# Side-chain swaps in an antibody Fv against a DUF4332 protein

The target was a DUF4332 domain-containing protein from unclassified Chloroflexota.

Target sequence, possibly a single domain: MDGLDRLPPRAGGSAAADVRIRALAVWPGLDRKKLARTCGDPVRVARLVERRTALPRESIIGILEGRS

Starting heavy and light chains, each numbered sequentially: VH: QVQLVQSGGEVKKPGASVKVSCKASGYSLLNHAISWVRQAPGQGLEWMGWIFAGAGNTNYEQKFQGRVTMTTDTSTGTAYMELRSLTSDDTAVYYCARILFYVGDGRLSLLMTVWGQGTTVTVSS VL: DIQLTQSPDSLAVSLGERATINCKSSQSFLESSSSKNSLAWYQQKPGQPPKLLIYWASTRASGVPDRFSGSGSGTDFTLTISSLQAEDVAVYYCQQSYGGTATFGGGTKVDIK

Backbone model:
Amino acid sequence: MDGLDRLPPRAGGSAAADVRIRALAVWPGLDRKKLARTCGDPVRVARLVERRTALPRESIIGILEGRS
Amino acid sequence: QVQLVQSGGEVKKPGASVKVSCKASGYSLLNHAISWVRQAPGQGLEWMGWIFAGAGNTNYEQKFQGRVTMTTDTSTGTAYMELRSLTSDDTAVYYCARILFYVGDGRLSLLMTVWGQGTTVTVSS
Amino acid sequence: DIQLTQSPDSLAVSLGERATINCKSSQSFLESSSSKNSLAWYQQKPGQPPKLLIYWASTRASGVPDRFSGSGSGTDFTLTISSLQAEDVAVYYCQQSYGGTATFGGGTKVDIK
Repeated sequence: MDGLDRLPPRAGGSAAADVRIRALAVWPGLDRKKLARTCGDPVRVARLVERRTALPRESIIGILEGRS
Repeated sequence: QVQLVQSGGEVKKPGASVKVSCKASGYSLLNHAISWVRQAPGQGLEWMGWIFAGAGNTNYEQKFQGRVTMTTDTSTGTAYMELRSLTSDDTAVYYCARILFYVGDGRLSLLMTVWGQGTTVTVSS
Repeated sequence: DIQLTQSPDSLAVSLGERATINCKSSQSFLESSSSKNSLAWYQQKPGQPPKLLIYWASTRASGVPDRFSGSGSGTDFTLTISSLQAEDVAVYYCQQSYGGTATFGGGTKVDIK
């Protein structure tokens, strides 16, 4: 149905950059300096967003990594 | 199958509010954002904003900030869009659509992959 | 603030002939190759909701026939229907994303000549 929900990163793209872009798109109020310091590590980014959502950490990481 | 079913059409007077519902089936509202898009008669599509209940967030188009409220009821799988202080310019078909936040090549794309059937709101005195 | 301008506003094409629809962004993305990848195209048939046709400027969504193709980069994008069929009568919209928001073009109506 939604084969668009999870697509591989493009060859020229950065997985770390993609994680940060998803995070800001979904949570625009994130502190940009703190987000930059995560270096795009999904676990570290998940810690920044935990208080903003009821989702378990594994689900947050799924969103950040582009998993459906 | 993934499906979005919207509430029936409404007739409103200027100054009133309208609340349109969008029931999701075949998936959890917690897992995807819902966008609202309207279309005035004979006109194009106008994005109003989205709500991502699982993420705990909303994002409203600047034009509608202060007049629109988007909510969900996760127990029934239903998203809502309320538009206040209606004028005749708000006469339109209102659609809900499921969003995929697709990122590639360092860019974000908000893809509206599944759409509701639309709800006609008519604002007349 | 991104504005998308579609041209033409309407287009009449004979069955089996090529239809070409243009979308131009008010913002230059020549400094960023990624602006090319955010553009999507939607089809709206009479009395129906829109349907996603093309994403990432040139990638067809699942189930979309091969006669639909997208191209372009920077500020200029094109949707082409290589051999118009009767079921392709619709209004076509381009859409671009920016900062977690979306913007639609004004639409192009395609009819049979």

All structures and binding outcomes here were computed by a prediction model, not measured.

## 1. Heavy Phe52, Gly54 and Tyr102

Heavy p.Phe52Tyr + p.Gly54Asp + p.Tyr102Pro rendered the binder less potent in the prediction. In the template (the best design so far), Phe52 lay against target Val26, the Gly54 backbone hydrogen-bonded to target Thr53, and Tyr102 met target Leu7. The variant had no reliable pose, and no single swap could be blamed.

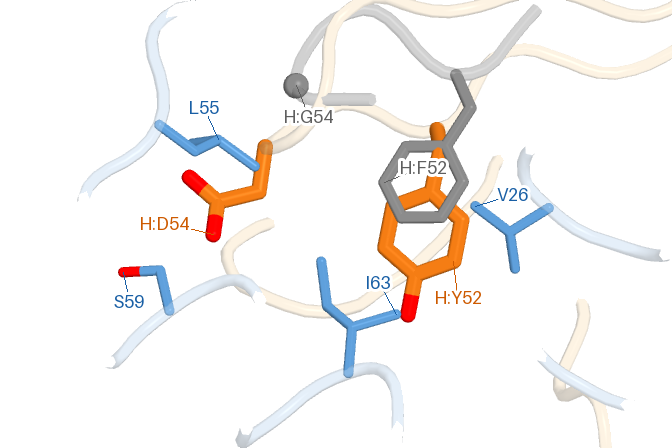
Heavy p.Phe52Tyr + p.Gly54Asp by target Val26, Leu55, Ser59 and Ile63, with old side chains gray, new ones orange and target residues blue. The close-ups each come from a single predicted structure, whose polar contacts are dashed; the description keeps to bonds found in a majority of the models.

## 2. Heavy Phe101, Gly106 and Thr113

Heavy p.Phe101Ile + p.Gly106Ala + p.Thr113Arg was predicted to bind more weakly than the template. In CDR-H3, Phe101 had covered target Ala25 and Val26, Gly106 had grazed target Asp18 and Ile21, and Thr113 had brushed target Asp2 and Leu4. Losing the aromatic ring may have mattered, but the new pose was too uncertain to tell.

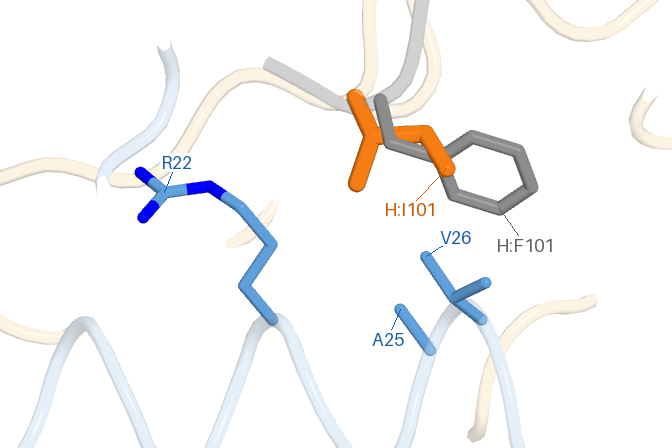
Heavy p.Phe101Ile by target Arg22, Ala25 and Val26.

## 3. Light Gly100

With light p.Gly100Thr, predicted affinity stayed about where it was. This CDR-L3 glycine had no consistent partner, whereas threonine reached target Ala25. That small contact apparently added little, and the template was unchanged.

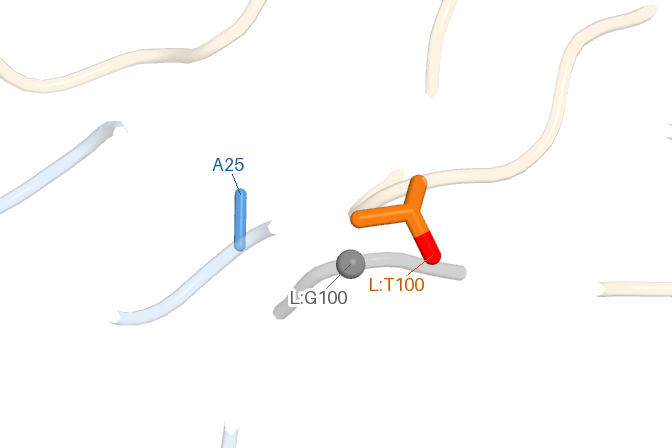
Light p.Gly100Thr by target Ala25.

## 4. Heavy Ala55

The modeled complex suggested that heavy p.Ala55Trp loosened binding. Ala55, in CDR-H2, had nestled against target Trp27 and hydrogen-bonded to it through the backbone. The variant could not be placed reliably, perhaps because an indole was too bulky for so close an approach.

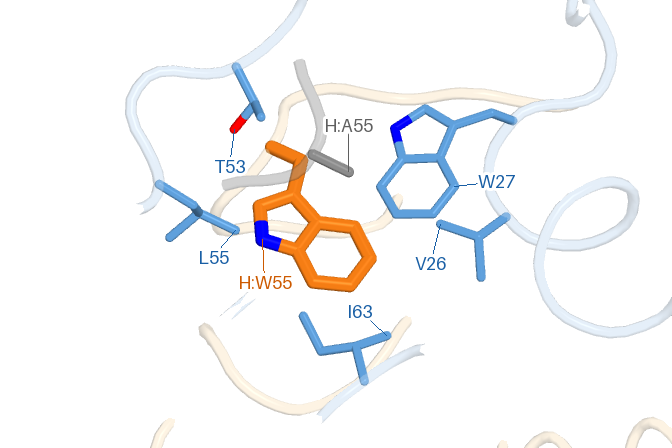
Heavy p.Ala55Trp by target Trp27, Thr53 and Leu55.

## 5. Heavy Phe52

Owing to heavy p.Phe52Arg, the predicted complex weakened. Phenylalanine's contact with target Val26 gave way to an uncertain pose. A charged group probably suited this nonpolar spot poorly.

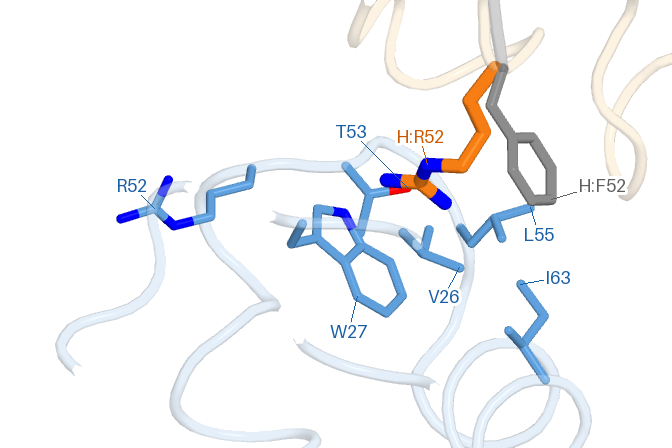
Heavy p.Phe52Arg, laid onto the earlier design's pose, by target Val26, Trp27 and Ile63.

## 6. Heavy Val103

Heavy p.Val103His lowered the binder's predicted potency. Valine had sat against Asp18, Ile21 and Arg22 on a target helix. The histidine variant found no dependable pose, possibly because its larger, polar ring did not fit there.

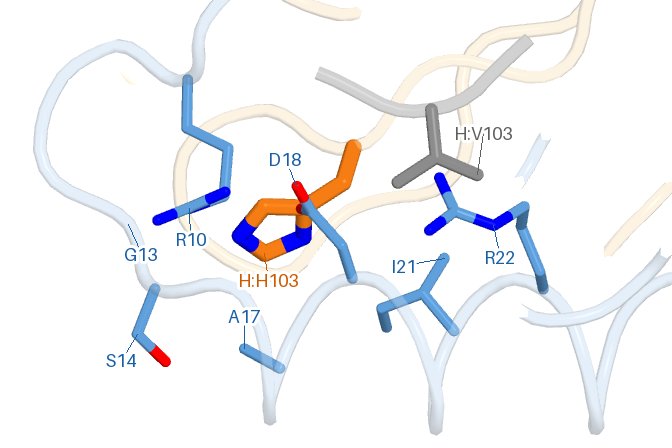
Heavy p.Val103His by target Asp18, Ile21 and Arg22.

## 7. Heavy Gly106

Heavy p.Gly106Asp was expected to bind more weakly than the template. Glycine had only skimmed target Asp18 and Ile21, and with aspartate the pose was unresolved. Crowding, or repulsion from target Asp18, could have been responsible.

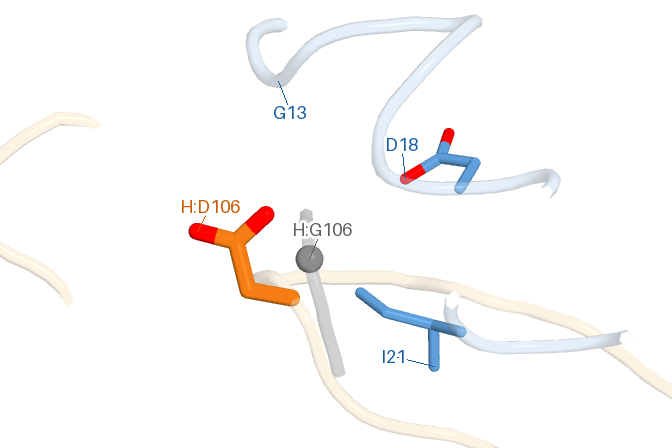
Heavy p.Gly106Asp by target Gly13, Asp18 and Ile21.

## 8. Heavy Gly106

With heavy p.Gly106Trp, computed affinity fell. Glycine's faint contact with target Asp18 and Ile21 again gave way to an unreliable pose. Since a neutral residue also hurt, limited room or a need for glycine's flexibility seemed likelier than charge alone.

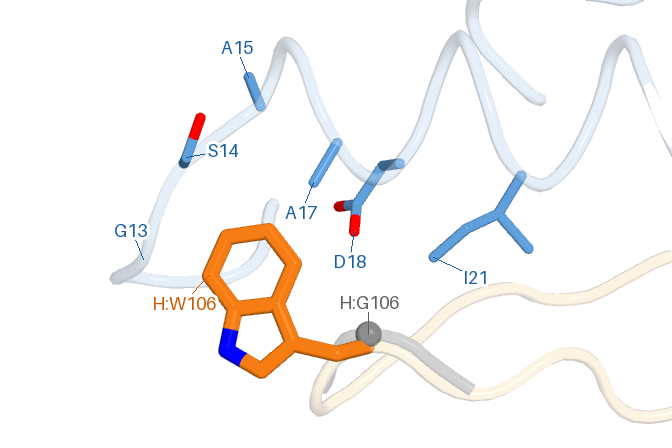
Heavy p.Gly106Trp by target Ser14, Ala17, Asp18 and Ile21.

## 9. Heavy Val103 and Gly104, light Gly100

Modeling suggested that heavy p.Val103Ala + p.Gly104His, together with light p.Gly100Thr, tightened binding, and this variant became the template. Of valine's three target partners, Ala103 kept only Asp18. His104 grazed target Asp18, where glycine had brushed both it and Arg10. Light Thr100 again reached target Ala25.

The pose moved. Heavy Asp105 traded its salt bridge with target Arg10 for a backbone hydrogen bond to target Asp18, while heavy Tyr102 and light Tyr55 let go of target Leu7. A smaller residue at 103 may have let CDR-H3 settle against the helix, but neither heavy swap was tested alone.

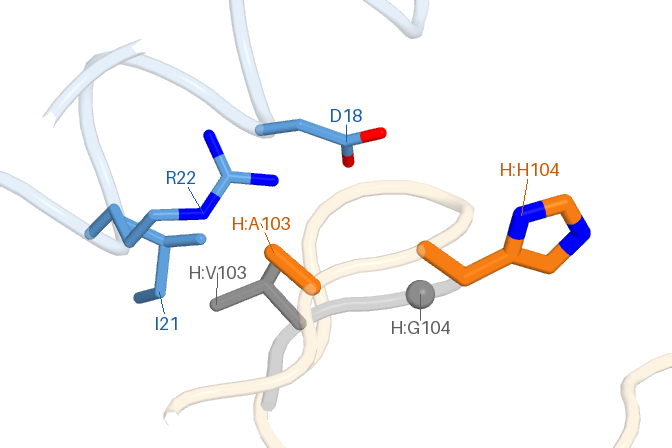
Heavy p.Val103Ala + p.Gly104His by target Asp18, Ile21 and Arg22.

## 10. Heavy Phe101

Owing to heavy p.Phe101Trp, the modeled complex weakened. Tryptophan still covered target Ala25 and Val26 but lost Phe101's backbone hydrogen bond to target Arg22, perhaps because the larger ring displaced the loop. New contacts, including a salt bridge from heavy Arg98 to target Asp5, did not compensate.

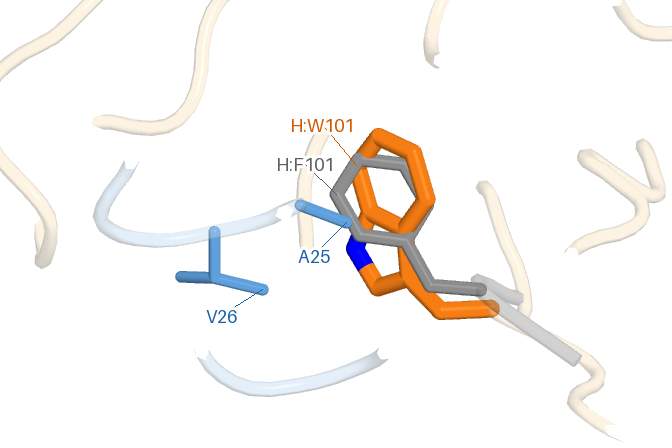
Heavy p.Phe101Trp by target Ala25 and Val26, with the old binder laid onto the new pose.

## 11. Heavy Gly106

Heavy p.Gly106Tyr made the binder less potent by prediction. In this template, the Gly106 backbone hydrogen-bonded to target Asp18. Tyrosine lost that bond and leaned on target Ser14 and Ala17 instead. As with the earlier swaps here, a side chain seemed to obstruct close approach to the helix.

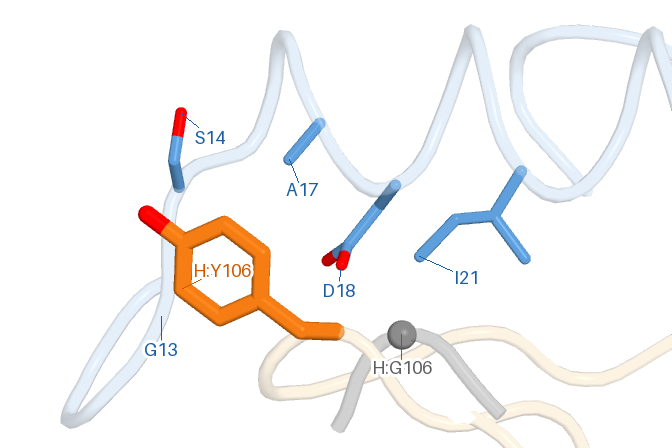
Heavy p.Gly106Tyr by target Ser14, Ala17 and Asp18.

## 12. Heavy Asn31

Heavy p.Asn31Leu was predicted to bind more strongly than the template, and was carried forward. This CDR-H1 asparagine had only brushed target Leu55, Ser59 and Ile63. Leucine rested against Ser59 and Ile63 in a shifted pose, probably matching that largely hydrophobic patch better than an amide did.

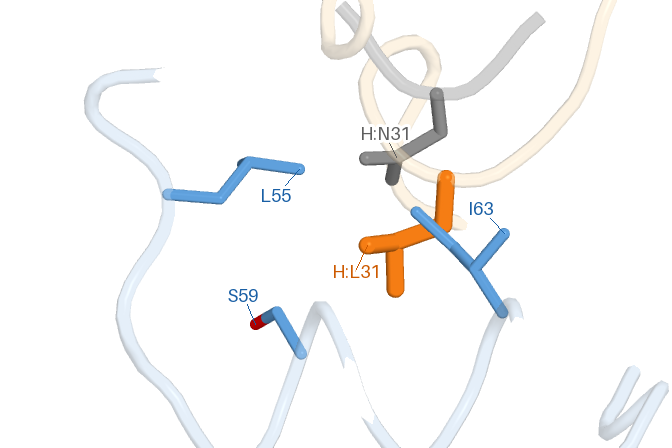
Heavy p.Asn31Leu by target Leu55, Ser59 and Ile63.

## 13. Heavy Leu30, His32 and Ala33

With heavy p.Leu30Lys + p.His32Lys + p.Ala33Gly, predicted affinity fell sharply. Lys30 lost leucine's contact with target Leu55. Lys32 kept histidine's contact with target Ser68 and added a hydrogen bond to its backbone, while position 33 had no stable partner before or after. Lost hydrophobic packing may have contributed, but the swaps were confounded.

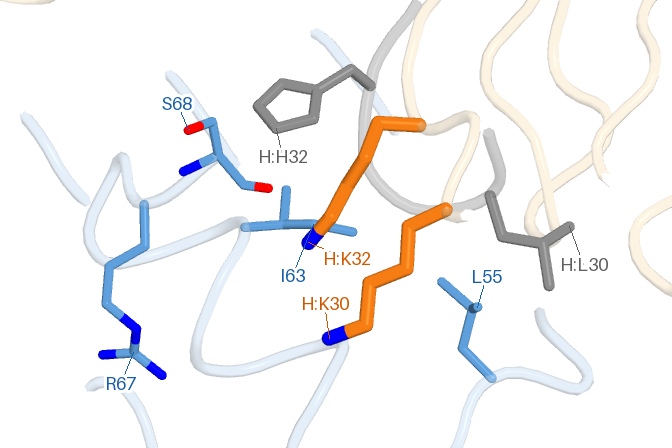
Heavy p.Leu30Lys + p.His32Lys by target Leu55, Ile63, Arg67 and Ser68.

## 14. Heavy His32

The model suggested that heavy p.His32Lys alone loosened binding greatly. Lysine still touched target Ser68, but the binder shifted. Heavy Leu30 left target Leu55, heavy Ala55 stopped packing against target Trp27, and heavy Gly54 lost its hydrogen bond to target Thr53. Gains elsewhere, including the heavy Arg98 salt bridge to target Asp5, fell short. Histidine may have helped position CDR-H1 and CDR-H2, and this swap could have accounted for much of the previous variant's drop.

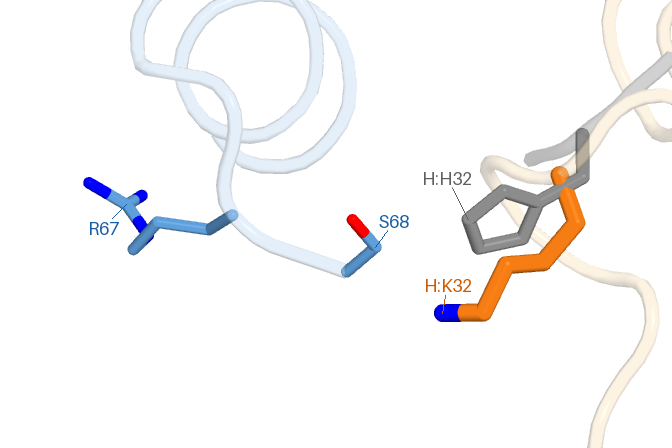
Heavy p.His32Lys by target Arg67 and Ser68.

## 15. Heavy Gly56

Owing to heavy p.Gly56Pro, the predicted complex strengthened, giving a new template. Glycine had no lasting contact, and proline merely grazed target Arg52. As the pose adjusted, heavy Ala55 gained a backbone hydrogen bond to target Thr53 and heavy Leu31 left target Ser59. Proline plausibly stiffened CDR-H2 in a favorable shape.

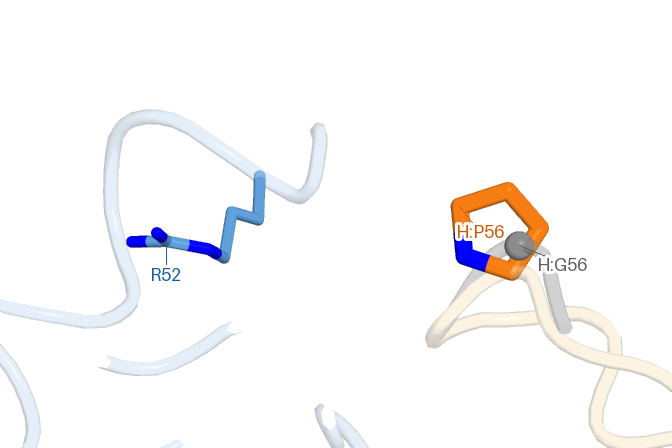
Heavy p.Gly56Pro by target Arg52.

## What the predictions favored

The best design carried heavy p.Asn31Leu + p.Gly56Pro + p.Val103Ala + p.Gly104His and light p.Gly100Thr. It was predicted to bind far better than the start, with a confidently modeled interface.

Final sequence: VH: QVQLVQSGGEVKKPGASVKVSCKASGYSLLLHAISWVRQAPGQGLEWMGWIFAGAPNTNYEQKFQGRVTMTTDTSTGTAYMELRSLTSDDTAVYYCARILFYAHDGRLSLLMTVWGQGTTVTVSS VL: DIQLTQSPDSLAVSLGERATINCKSSQSFLESSSSKNSLAWYQQKPGQPPKLLIYWASTRASGVPDRFSGSGSGTDFTLTISSLQAEDVAVYYCQQSYGTTATFGGGTKVDIK

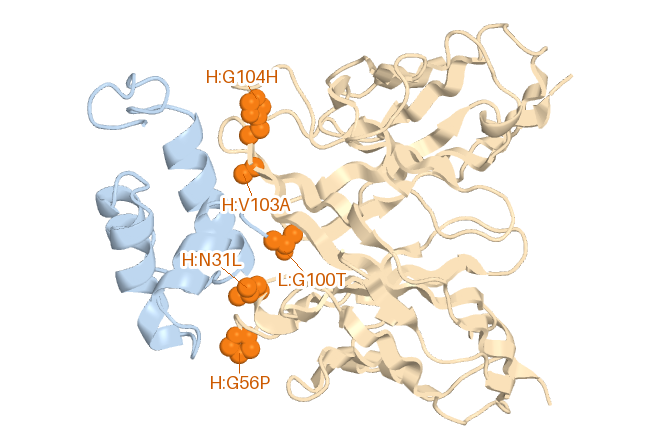
The final complex, with the target pale blue, the binder pale orange and side chains differing from the start as orange spheres.

The predictions favored hydrophobic side chains on the target's nonpolar patches: heavy Leu30 and Leu31 on Leu55, heavy Phe52 on Val26 and Ile63, and heavy Phe101 on Ala25 and Val26. Heavy Leu108 and light Thr100 also met target Ala25, and heavy His32 was best kept beside target Ser68.

Hydrogen bonds involving backbone carried the rest. Heavy Gly54, Ala55 and Asn57 engaged target Thr53, Trp27 and Val26, apparently helped by rigid heavy Pro56. Heavy Phe101 bonded to target Arg22, and heavy Asp105 and Gly106 to target Asp18. Small residues at heavy 55, 103 and 106 seemed to permit this close fit.

The predictions disfavored bulky rings at heavy 55 and 103, tryptophan at 101, positive charge at 32 or 52, and every replacement tried for Gly106. New salt bridges did not offset lost packing and backbone bonds.